# Mutating an antibody Fv against ClpS

Target, the Clp protease adapter protein ClpS from Nostocales: MSVETIEKRSTSRQLAPRYRVLLHNDDYNSMEYVVKVLMTTVTSITQPQAVSIMMEAHHNGLALVISCAQEHAEFYCETLTNHGLISTIEPDE

Starting antibody Fv: VH: QVQLQQSGPELVRPGVSVKISCKGSGYTFTDKNMHWVKQSHAESLEWIGVIFLGRGDTNYNQKFKDKATMTVDISSSTAYLELARLTSEDSAIYYCARQFRNGYGMDYWGQGTLVTVSS VL: DIVMTQTPKFLLVSAGDKVTITCKASQSIYKLLTWYQQKPGQSPKLLIYYASRRYTGVPDRFTGSGYGTDFTFTISTVQAEDLAVYFCQQEGRRPVTFGGGTKVEIK

This is the structural model for those sequences.
Amino acid sequence: MSVETIEKRSTSRQLAPRYRVLLHNDDYNSMEYVVKVLMTTVTSITQPQAVSIMMEAHHNGLALVISCAQEHAEFYCETLTNHGLISTIEPDE
Amino acid sequence: QVQLQQSGPELVRPGVSVKISCKGSGYTFTDKNMHWVKQSHAESLEWIGVIFLGRGDTNYNQKFKDKATMTVDISSSTAYLELARLTSEDSAIYYCARQFRNGYGMDYWGQGTLVTVSS
Amino acid sequence: DIVMTQTPKFLLVSAGDKVTITCKASQSIYKLLTWYQQKPGQSPKLLIYYASRRYTGVPDRFTGSGYGTDFTFTISTVQAEDLAVYFCQQEGRRPVTFGGGTKVEIK
């Protein structure tokens, strides 16, 4: 691995902006379905975490799913939306 | 370039059904949900429902649940809206509209299909 | 259903004027508010999404703001090609609902 390659990877990770993936409440989908979609879309999320996210969205109208790099956030948001959930992204400050 | 091409205008008698098509091109059809919207007047837009292409099912506005049937043929990248037992109140322009990438409204709309129900 | 109350219904303005259109939602929709432009004989075009984000290729004179229930759309210096009907739309709760529209005419 070249010196340039190593330096590029380190610098890019530190400077890359992060995005919050949000789940909004909806009254259409069952709680079980929401948990399933969260776990299959964002595979790093455990079942207890997915239940917590779903419950927060249900009670508060909005929940944080994950904070990640923009490309991943866009993928997660689109996949959640394609499966009938209401999802948006925002820059993480 | 993204395009939604709808079938042509329909002039029909009351009581029949019509089936409107909407062919998507310039994008991966199954990556985006498809909406249907009715425009009765220049200032009257009503949401009919959405086809969730990732999930494979639909969600209808309750108002249209007994009027409209939305289906899709993935192999031809075509969405369909069927309107049953037409009356003069169904005369309108019907649009298909693609959900925007981040789930924020509809970024591409078909050209519209005029349905006229004559008495 | 969430009722979107859009005002005013009609505006007659001169080129260069500022146009302000408002939408009120009957209950909170956070930022899930979209603005469309529909020119005569055309399909709606997306201008603003998520209350304030400009869609690609939309000129800077078009802006949006607000959250919760009160939203504002502005054309800072209206031009002749901006003659259209403008709609707000919410997607915070299904069914999706639209405002009643604002017809903007240029003298």

The site on ClpS spans a helical face bearing E74, E78, T81, N82 and H83, strand residues including H24, T88 and E90, and a loop containing D26 and Y28. Numbering is sequential along each chain. Antibody residues are marked VH or VL, and all others belong to ClpS.

Every structure here, and every gain, loss or tie in binding, is computed rather than measured. Each candidate is made from, and compared with, the working design, meaning the best so far.

## 1. VH G105A

Does VH G105A favour binding or disfavour it?

Result: Neither, the prediction suggests. Neither residue makes steady target contact from this CDR-H3 position. Elsewhere, VH G103 gains a backbone hydrogen bond with S87 and VL R94 packs against Y28, while VH Q99 leaves T81 and VL R93 loses its salt bridge to D27. These changes may cancel, and the mutation is not kept.

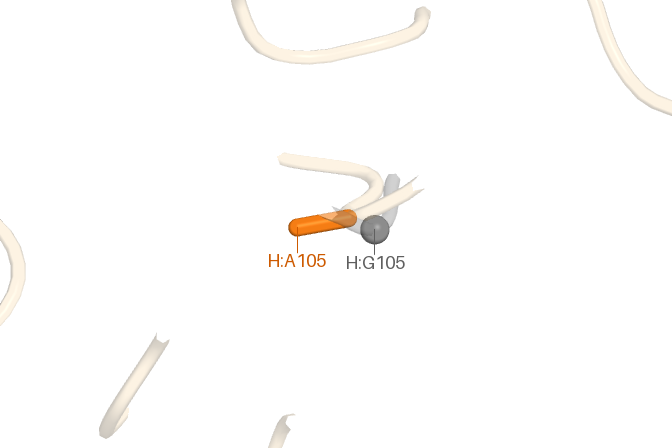
VH G105A, with no target residue near enough to draw; close-ups show old side chains in gray, new ones in orange and target residues in blue. These views use one predicted model apiece and draw its polar contacts as dashes; only those that persist from model to model count as bonds in the text.

## 2. VH D31T

What is the binding consequence of VH D31T?

Result: Predicted binding is essentially unaltered. In CDR-H1, VH D31 hydrogen-bonds to N82 through its backbone, whereas threonine only grazes E78 and N82. Neither that bond nor the negative charge appears essential. The starting design stays.

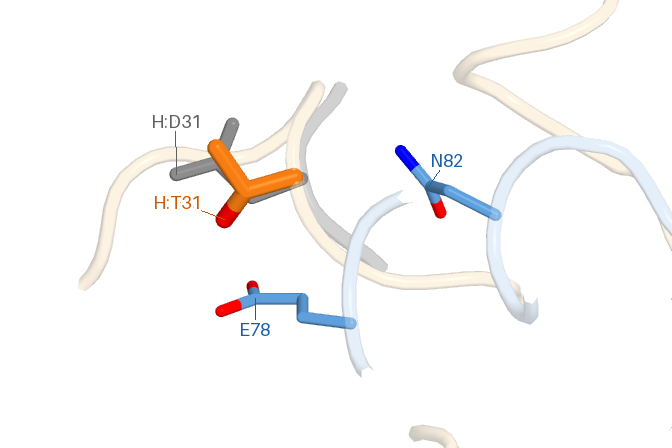
VH D31T beside ClpS E78 and N82.

## 3. VH T58R/VL R94H

True or false: VH T58R/VL R94H strengthens binding to ClpS.

Result: False; modelled binding is about the same. In CDR-H2, VH T58 loses its backbone hydrogen bond to Y28, and arginine finds no lasting replacement. In CDR-L3, VL R94H trades a hydrogen bond to the G84 backbone for packing on Y28. VH F52 also meets Y28, while VH Q99 leaves T81. The added ring packing may offset the lost bonds. Neither mutation is kept.

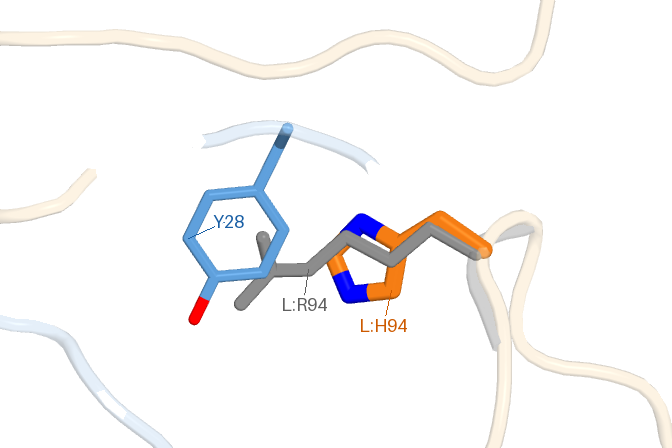
VL R94H beside ClpS Y28, with the old binder laid onto the new pose.

## 4. VH R101H/VH G103E/VL L32T

Does the VH R101H/VH G103E/VL L32T variant lose affinity?

Result: Yes, a large loss is predicted. In the working design, VH R101 in CDR-H3 forms salt bridges with E74 and E78, VH G103 brushes T81 and S87, and VL L32 in CDR-L1 rests on H24. The variant cannot be placed reliably, so its contacts are unknown. Swapping positive charge for negative near an acidic helix could hurt, as could shrinking the leucine, but the effects cannot be separated. All are discarded.

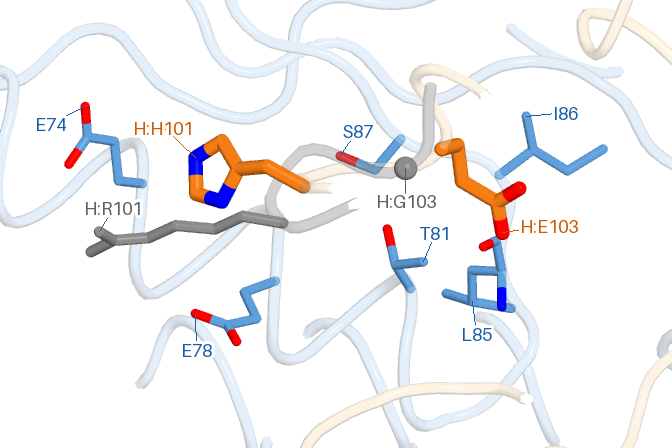
VH R101H/VH G103E with ClpS E74, E78, T81, L85, I86 and S87.

## 5. VL Y30F/VL L32I/VL R53V

Is binding preserved in the VL Y30F/VL L32I/VL R53V variant?

Result: No, it is predicted to fall. VL Y30 in CDR-L1 ordinarily lies against H24 and L62 and hydrogen-bonds to E90. VL L32 also contacts H24, and VL R53 in CDR-L2 bonds to the I89 backbone. Phenylalanine and valine cannot supply those side-chain hydrogen bonds, but without a trustworthy pose this explanation is tentative. The working design stands.

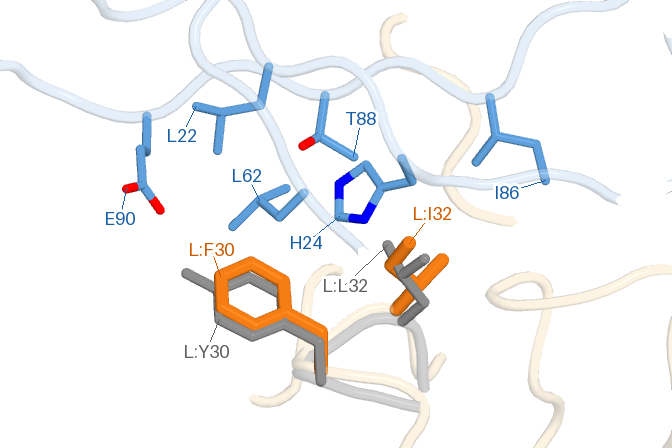
VL Y30F/VL L32I with ClpS L22, H24, L62, I86, T88 and E90.

## 6. VH G54M/VH R101P

Would VH G54M/VH R101P likely compromise the antibody's hold on ClpS?

Result: Unlikely; the hold is predicted to tighten. In CDR-H2, VH G54 uses its backbone to hydrogen-bond with N82 and H83. Methionine packs against both instead, and neighbouring VH R55 gains a bond to the H83 backbone. VH R101P gives up the salt bridges to E74 and E78, leaving only slight contact with E78. Covering the end of the helix with a flexible, nonpolar side chain may outweigh that loss, although neither mutation is tried alone. Both enter the working design.

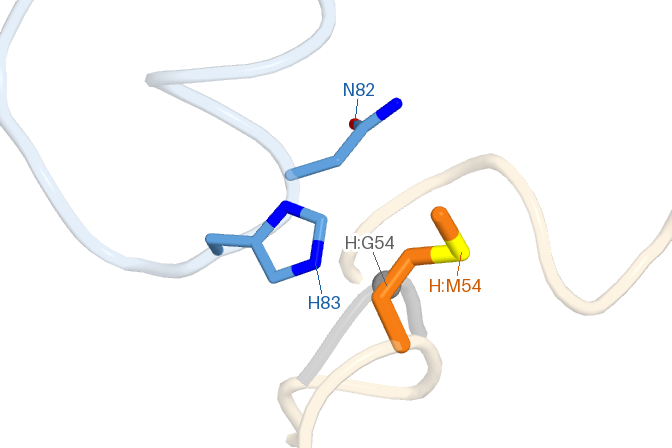
VH G54M beside ClpS N82 and H83.

## 7. VH N33T

Does VH N33T favour binding or disfavour it?

Result: It strongly disfavours it in the prediction. VH N33 in CDR-H1 hydrogen-bonds to the T81 backbone, while threonine scarcely reaches T81 or N82. Threonine is polar too, but shorter and branched, so it probably cannot put a donor where the asparagine amide does. Asparagine stays.

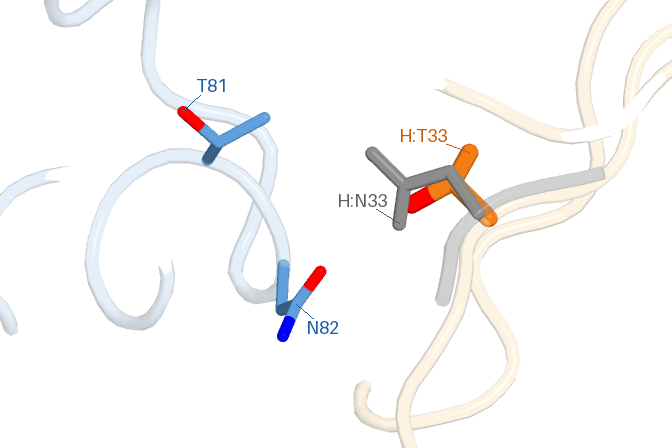
VH N33T beside ClpS T81 and N82.

## 8. VL Y50F

What is the binding consequence of VL Y50F?

Result: Predicted binding is greatly reduced. VL Y50 in CDR-L2 both packs against and hydrogen-bonds to T88 and E90. Phenylalanine keeps the packing but loses the bonds. The salt bridge from VL K31 to E90 also disappears, and new contact between VL Y30 and L22 evidently fails to compensate. Since only a hydroxyl is removed, that group probably organises the polar network around E90. Tyrosine stays.

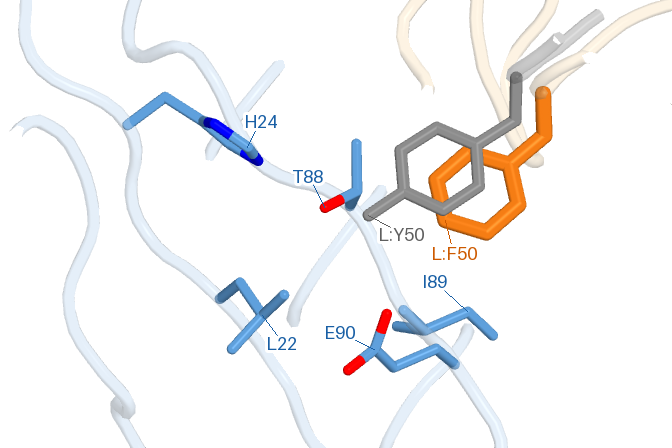
VL Y50F with ClpS L22, H24, T88, I89 and E90.

## 9. VH Y104L

True or false: VH Y104L strengthens binding to ClpS.

Result: True, predicted binding improves. VH Y104 in CDR-H3 touches T88 in the starting design but has no steady contact in the working design. Leucine packs against I86, a natural aliphatic partner. Nearby, VH N102 gains packing on T88 and VH G103 a backbone hydrogen bond with S87, though VH R55 loses contact with Y28. The smaller side chain may let the loop settle along the target strand. The mutation is carried forward.

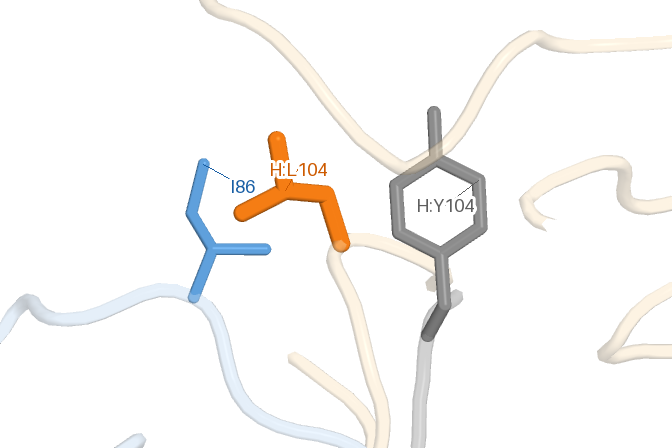
VH Y104L beside ClpS I86.

## 10. VH D57N

Does the VH D57N variant lose affinity?

Result: Yes, a loss is predicted. VH D57 in CDR-H2 hydrogen-bonds to Y28, whereas asparagine makes no stable contact. VH F52 and VH T58 also lose their contacts with Y28, although VL R94 now packs on it. A carboxylate is a stronger acceptor than an amide and may hold the tyrosine in place for its other partners. Aspartate stays.

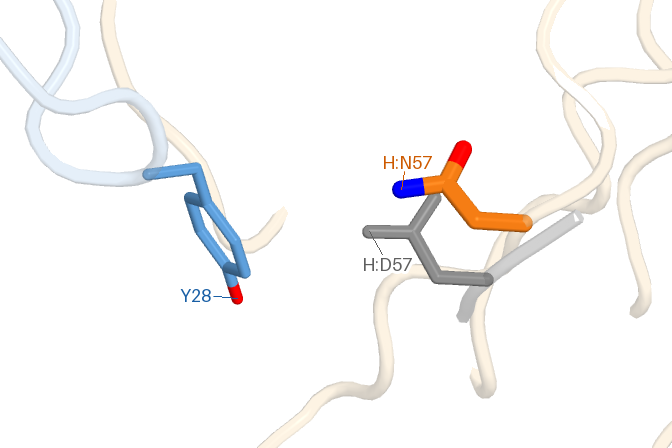
VH D57N beside ClpS Y28.

## 11. VL Y30F/VL Y50W

Is binding preserved in the VL Y30F/VL Y50W variant?

Result: No, modelled binding is reduced. VL F30 keeps the packing on H24 and L62 and adds G61, but cannot bond to E90. VL W50 lies against C77, T88 and I89 without tyrosine's hydrogen bonds to T88 and E90. VL K31 gains contacts with T88 and I89, while VH N102, VH G103 and VL R53 lose theirs along that strand. Ring packing seems a poor substitute for the hydroxyls, though the blame cannot be divided. Neither mutation is kept.

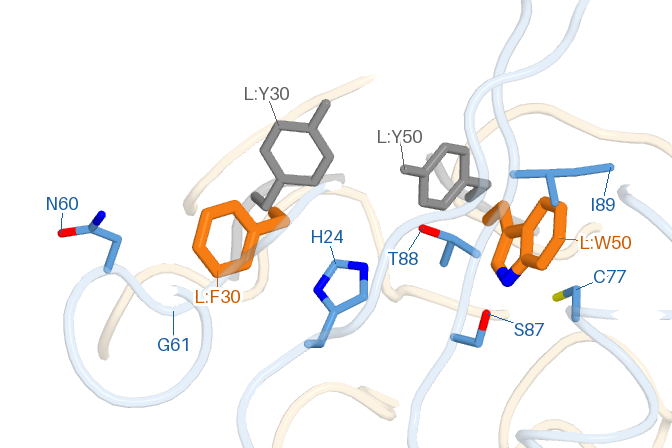
VL Y30F/VL Y50W with ClpS H24, N60, G61, C77, S87, T88 and I89.

## 12. VH N102K/VL R94A

Would VH N102K/VL R94A likely compromise the antibody's hold on ClpS?

Result: Unlikely; the predicted hold stays about the same. VH N102K exchanges packing on T88 for glancing contact with E74 and C77. VL R94, which now has a salt bridge to D26 as well as its bond to G84, loses both as alanine. Hydrogen bonds from VH R55 to H83 and VH G103 to S87 also go. The contacts do not explain why these losses cost so little. The working design is unchanged.

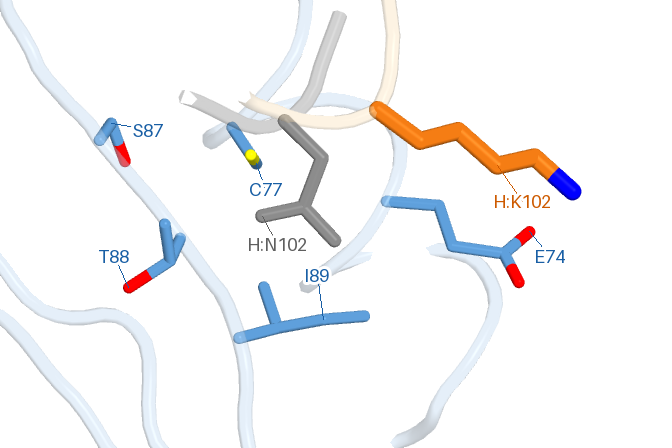
VH N102K with ClpS E74, C77, S87, T88 and I89.

## 13. VL R94F

Does VL R94F favour binding or disfavour it?

Result: It is predicted to disfavour it. Phenylalanine packs against Y28 but gives up arginine's salt bridge to D26 and hydrogen bond to the G84 backbone. Lost bonds may not be the whole reason, because histidine and alanine are tolerated here when paired with other mutations. Either those partners compensate, or a bulky nonpolar ring suits this polar spot especially poorly. Arginine stays.

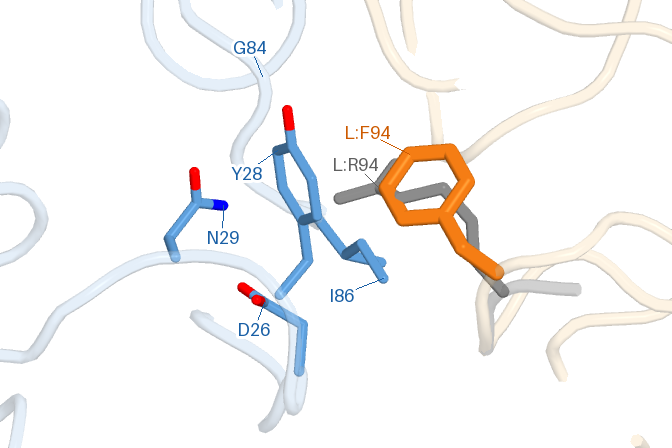
VL R94F with ClpS D26, Y28, N29, G84 and I86.

## 14. VH D57S/VL K31Y

What is the binding consequence of VH D57S/VL K31Y?

Result: Predicted binding drops sharply. VH D57S loses the hydrogen bond to Y28. In CDR-L1, VL K31Y replaces the E90 salt bridge with packing on T88 and a bond to the I89 backbone. The pose shifts: VH D31 loses its bond to N82, VH K32 loses its salt bridge to E78, and VH N33 switches from T81 to N82. New packing by VL L32 on T88 and VL R94 on Y28 seems insufficient. Either mutation could contribute, and both are discarded.

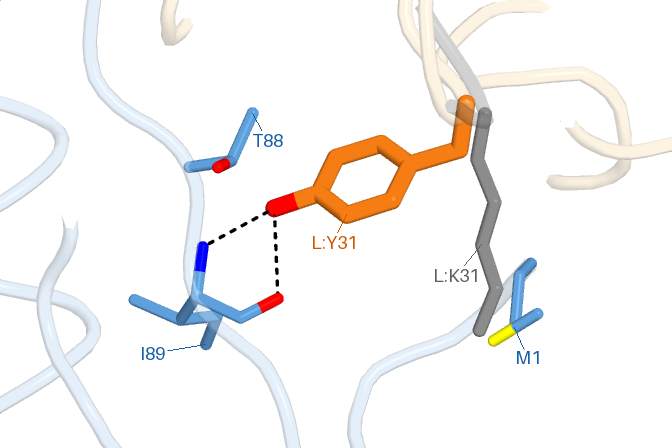
VL K31Y with ClpS M1, T88 and I89, with the old binder laid onto the new pose.

## 15. VH D31T/VH P101R/VH G105A

True or false: VH D31T/VH P101R/VH G105A strengthens binding to ClpS.

Result: True, computed binding improves. VH P101 now rests against E78. The restored arginine keeps that packing and adds a backbone hydrogen bond to T81, though its original salt bridges do not return. VH D31T reduces its bond with N82 to a light touch, and VH G105A again has no steady contact. Those two are neutral alone in the starting design, which points towards arginine, but they may act differently in this combination. All three are carried forward.

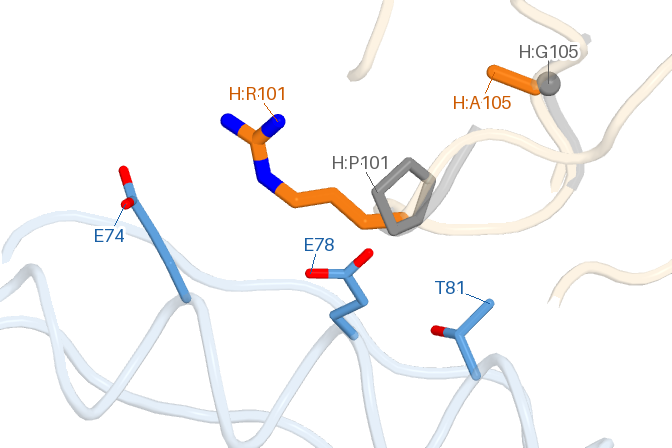
VH P101R/VH G105A with ClpS E74, E78 and T81.

## 16. VH D57V/VH R101K

Does the VH D57V/VH R101K variant lose affinity?

Result: Yes, a large loss is predicted, and no dependable pose emerges. Valine cannot make the hydrogen bond from VH D57 to Y28, consistent with the losses seen in the asparagine and serine variants. Lysine retains the charge of VH R101, but whether it keeps the contacts with E78 and T81 is unknown, as is its share of the loss. Neither mutation is kept.

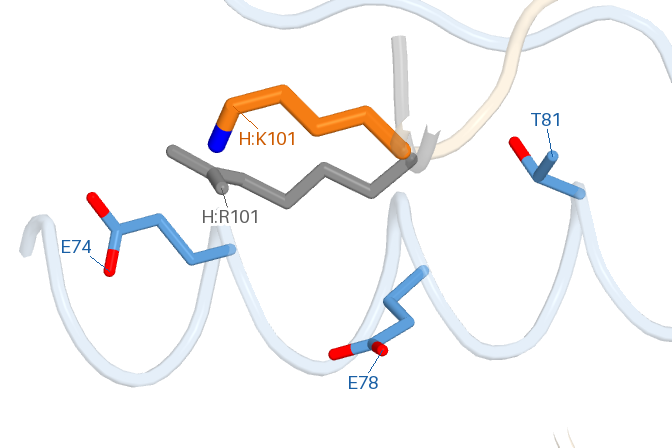
VH R101K with ClpS E74, E78 and T81, with the variant laid onto the earlier design's pose.

## The best design

Candidate 15 is the best overall: VH: QVQLQQSGPELVRPGVSVKISCKGSGYTFTTKNMHWVKQSHAESLEWIGVIFLMRGDTNYNQKFKDKATMTVDISSSTAYLELARLTSEDSAIYYCARQFRNGLAMDYWGQGTLVTVSS VL: DIVMTQTPKFLLVSAGDKVTITCKASQSIYKLLTWYQQKPGQSPKLLIYYASRRYTGVPDRFTGSGYGTDFTFTISTVQAEDLAVYFCQQEGRRPVTFGGGTKVEIK

It differs from the start by VH D31T/VH G54M/VH Y104L/VH G105A, with VH R101 restored and VL unchanged. Its interface is modelled with confidence, and its predicted binding is far better than the starting design's.

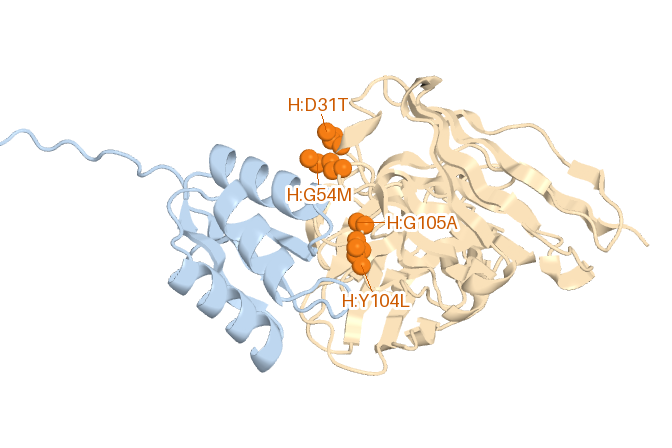
The whole final complex, with ClpS in pale blue, the antibody in pale orange and side chains that differ from the start as orange spheres.

## What ClpS wants from a binder

The predictions favour precisely placed polar groups: an amide at VH N33 for the T81 backbone, a carboxylate at VH D57 for Y28, and a tyrosine hydroxyl at VL Y50 for T88 and E90. Changing any of these alone weakens predicted binding. VL Y30 and VL K31 also serve E90 and look worth keeping, although they are only changed in combinations.

Around these anchors, the predictions favour aliphatic packing, with VH L104 against I86 and, less certainly, VH M54 over N82 and H83. Arginine at VH 101 suits E78 and T81 in the best design, but its salt bridges appear dispensable. VH 31 and VH 105 tolerate the small substitutions tried.

The changes to avoid, as modelled, are shortening the donor at VH 33, removing the acid at VH 57, stripping hydrogen-bonding groups from around E90, and putting phenylalanine at VL 94. Even a conservative swap can be costly when it removes the one group that reaches the target.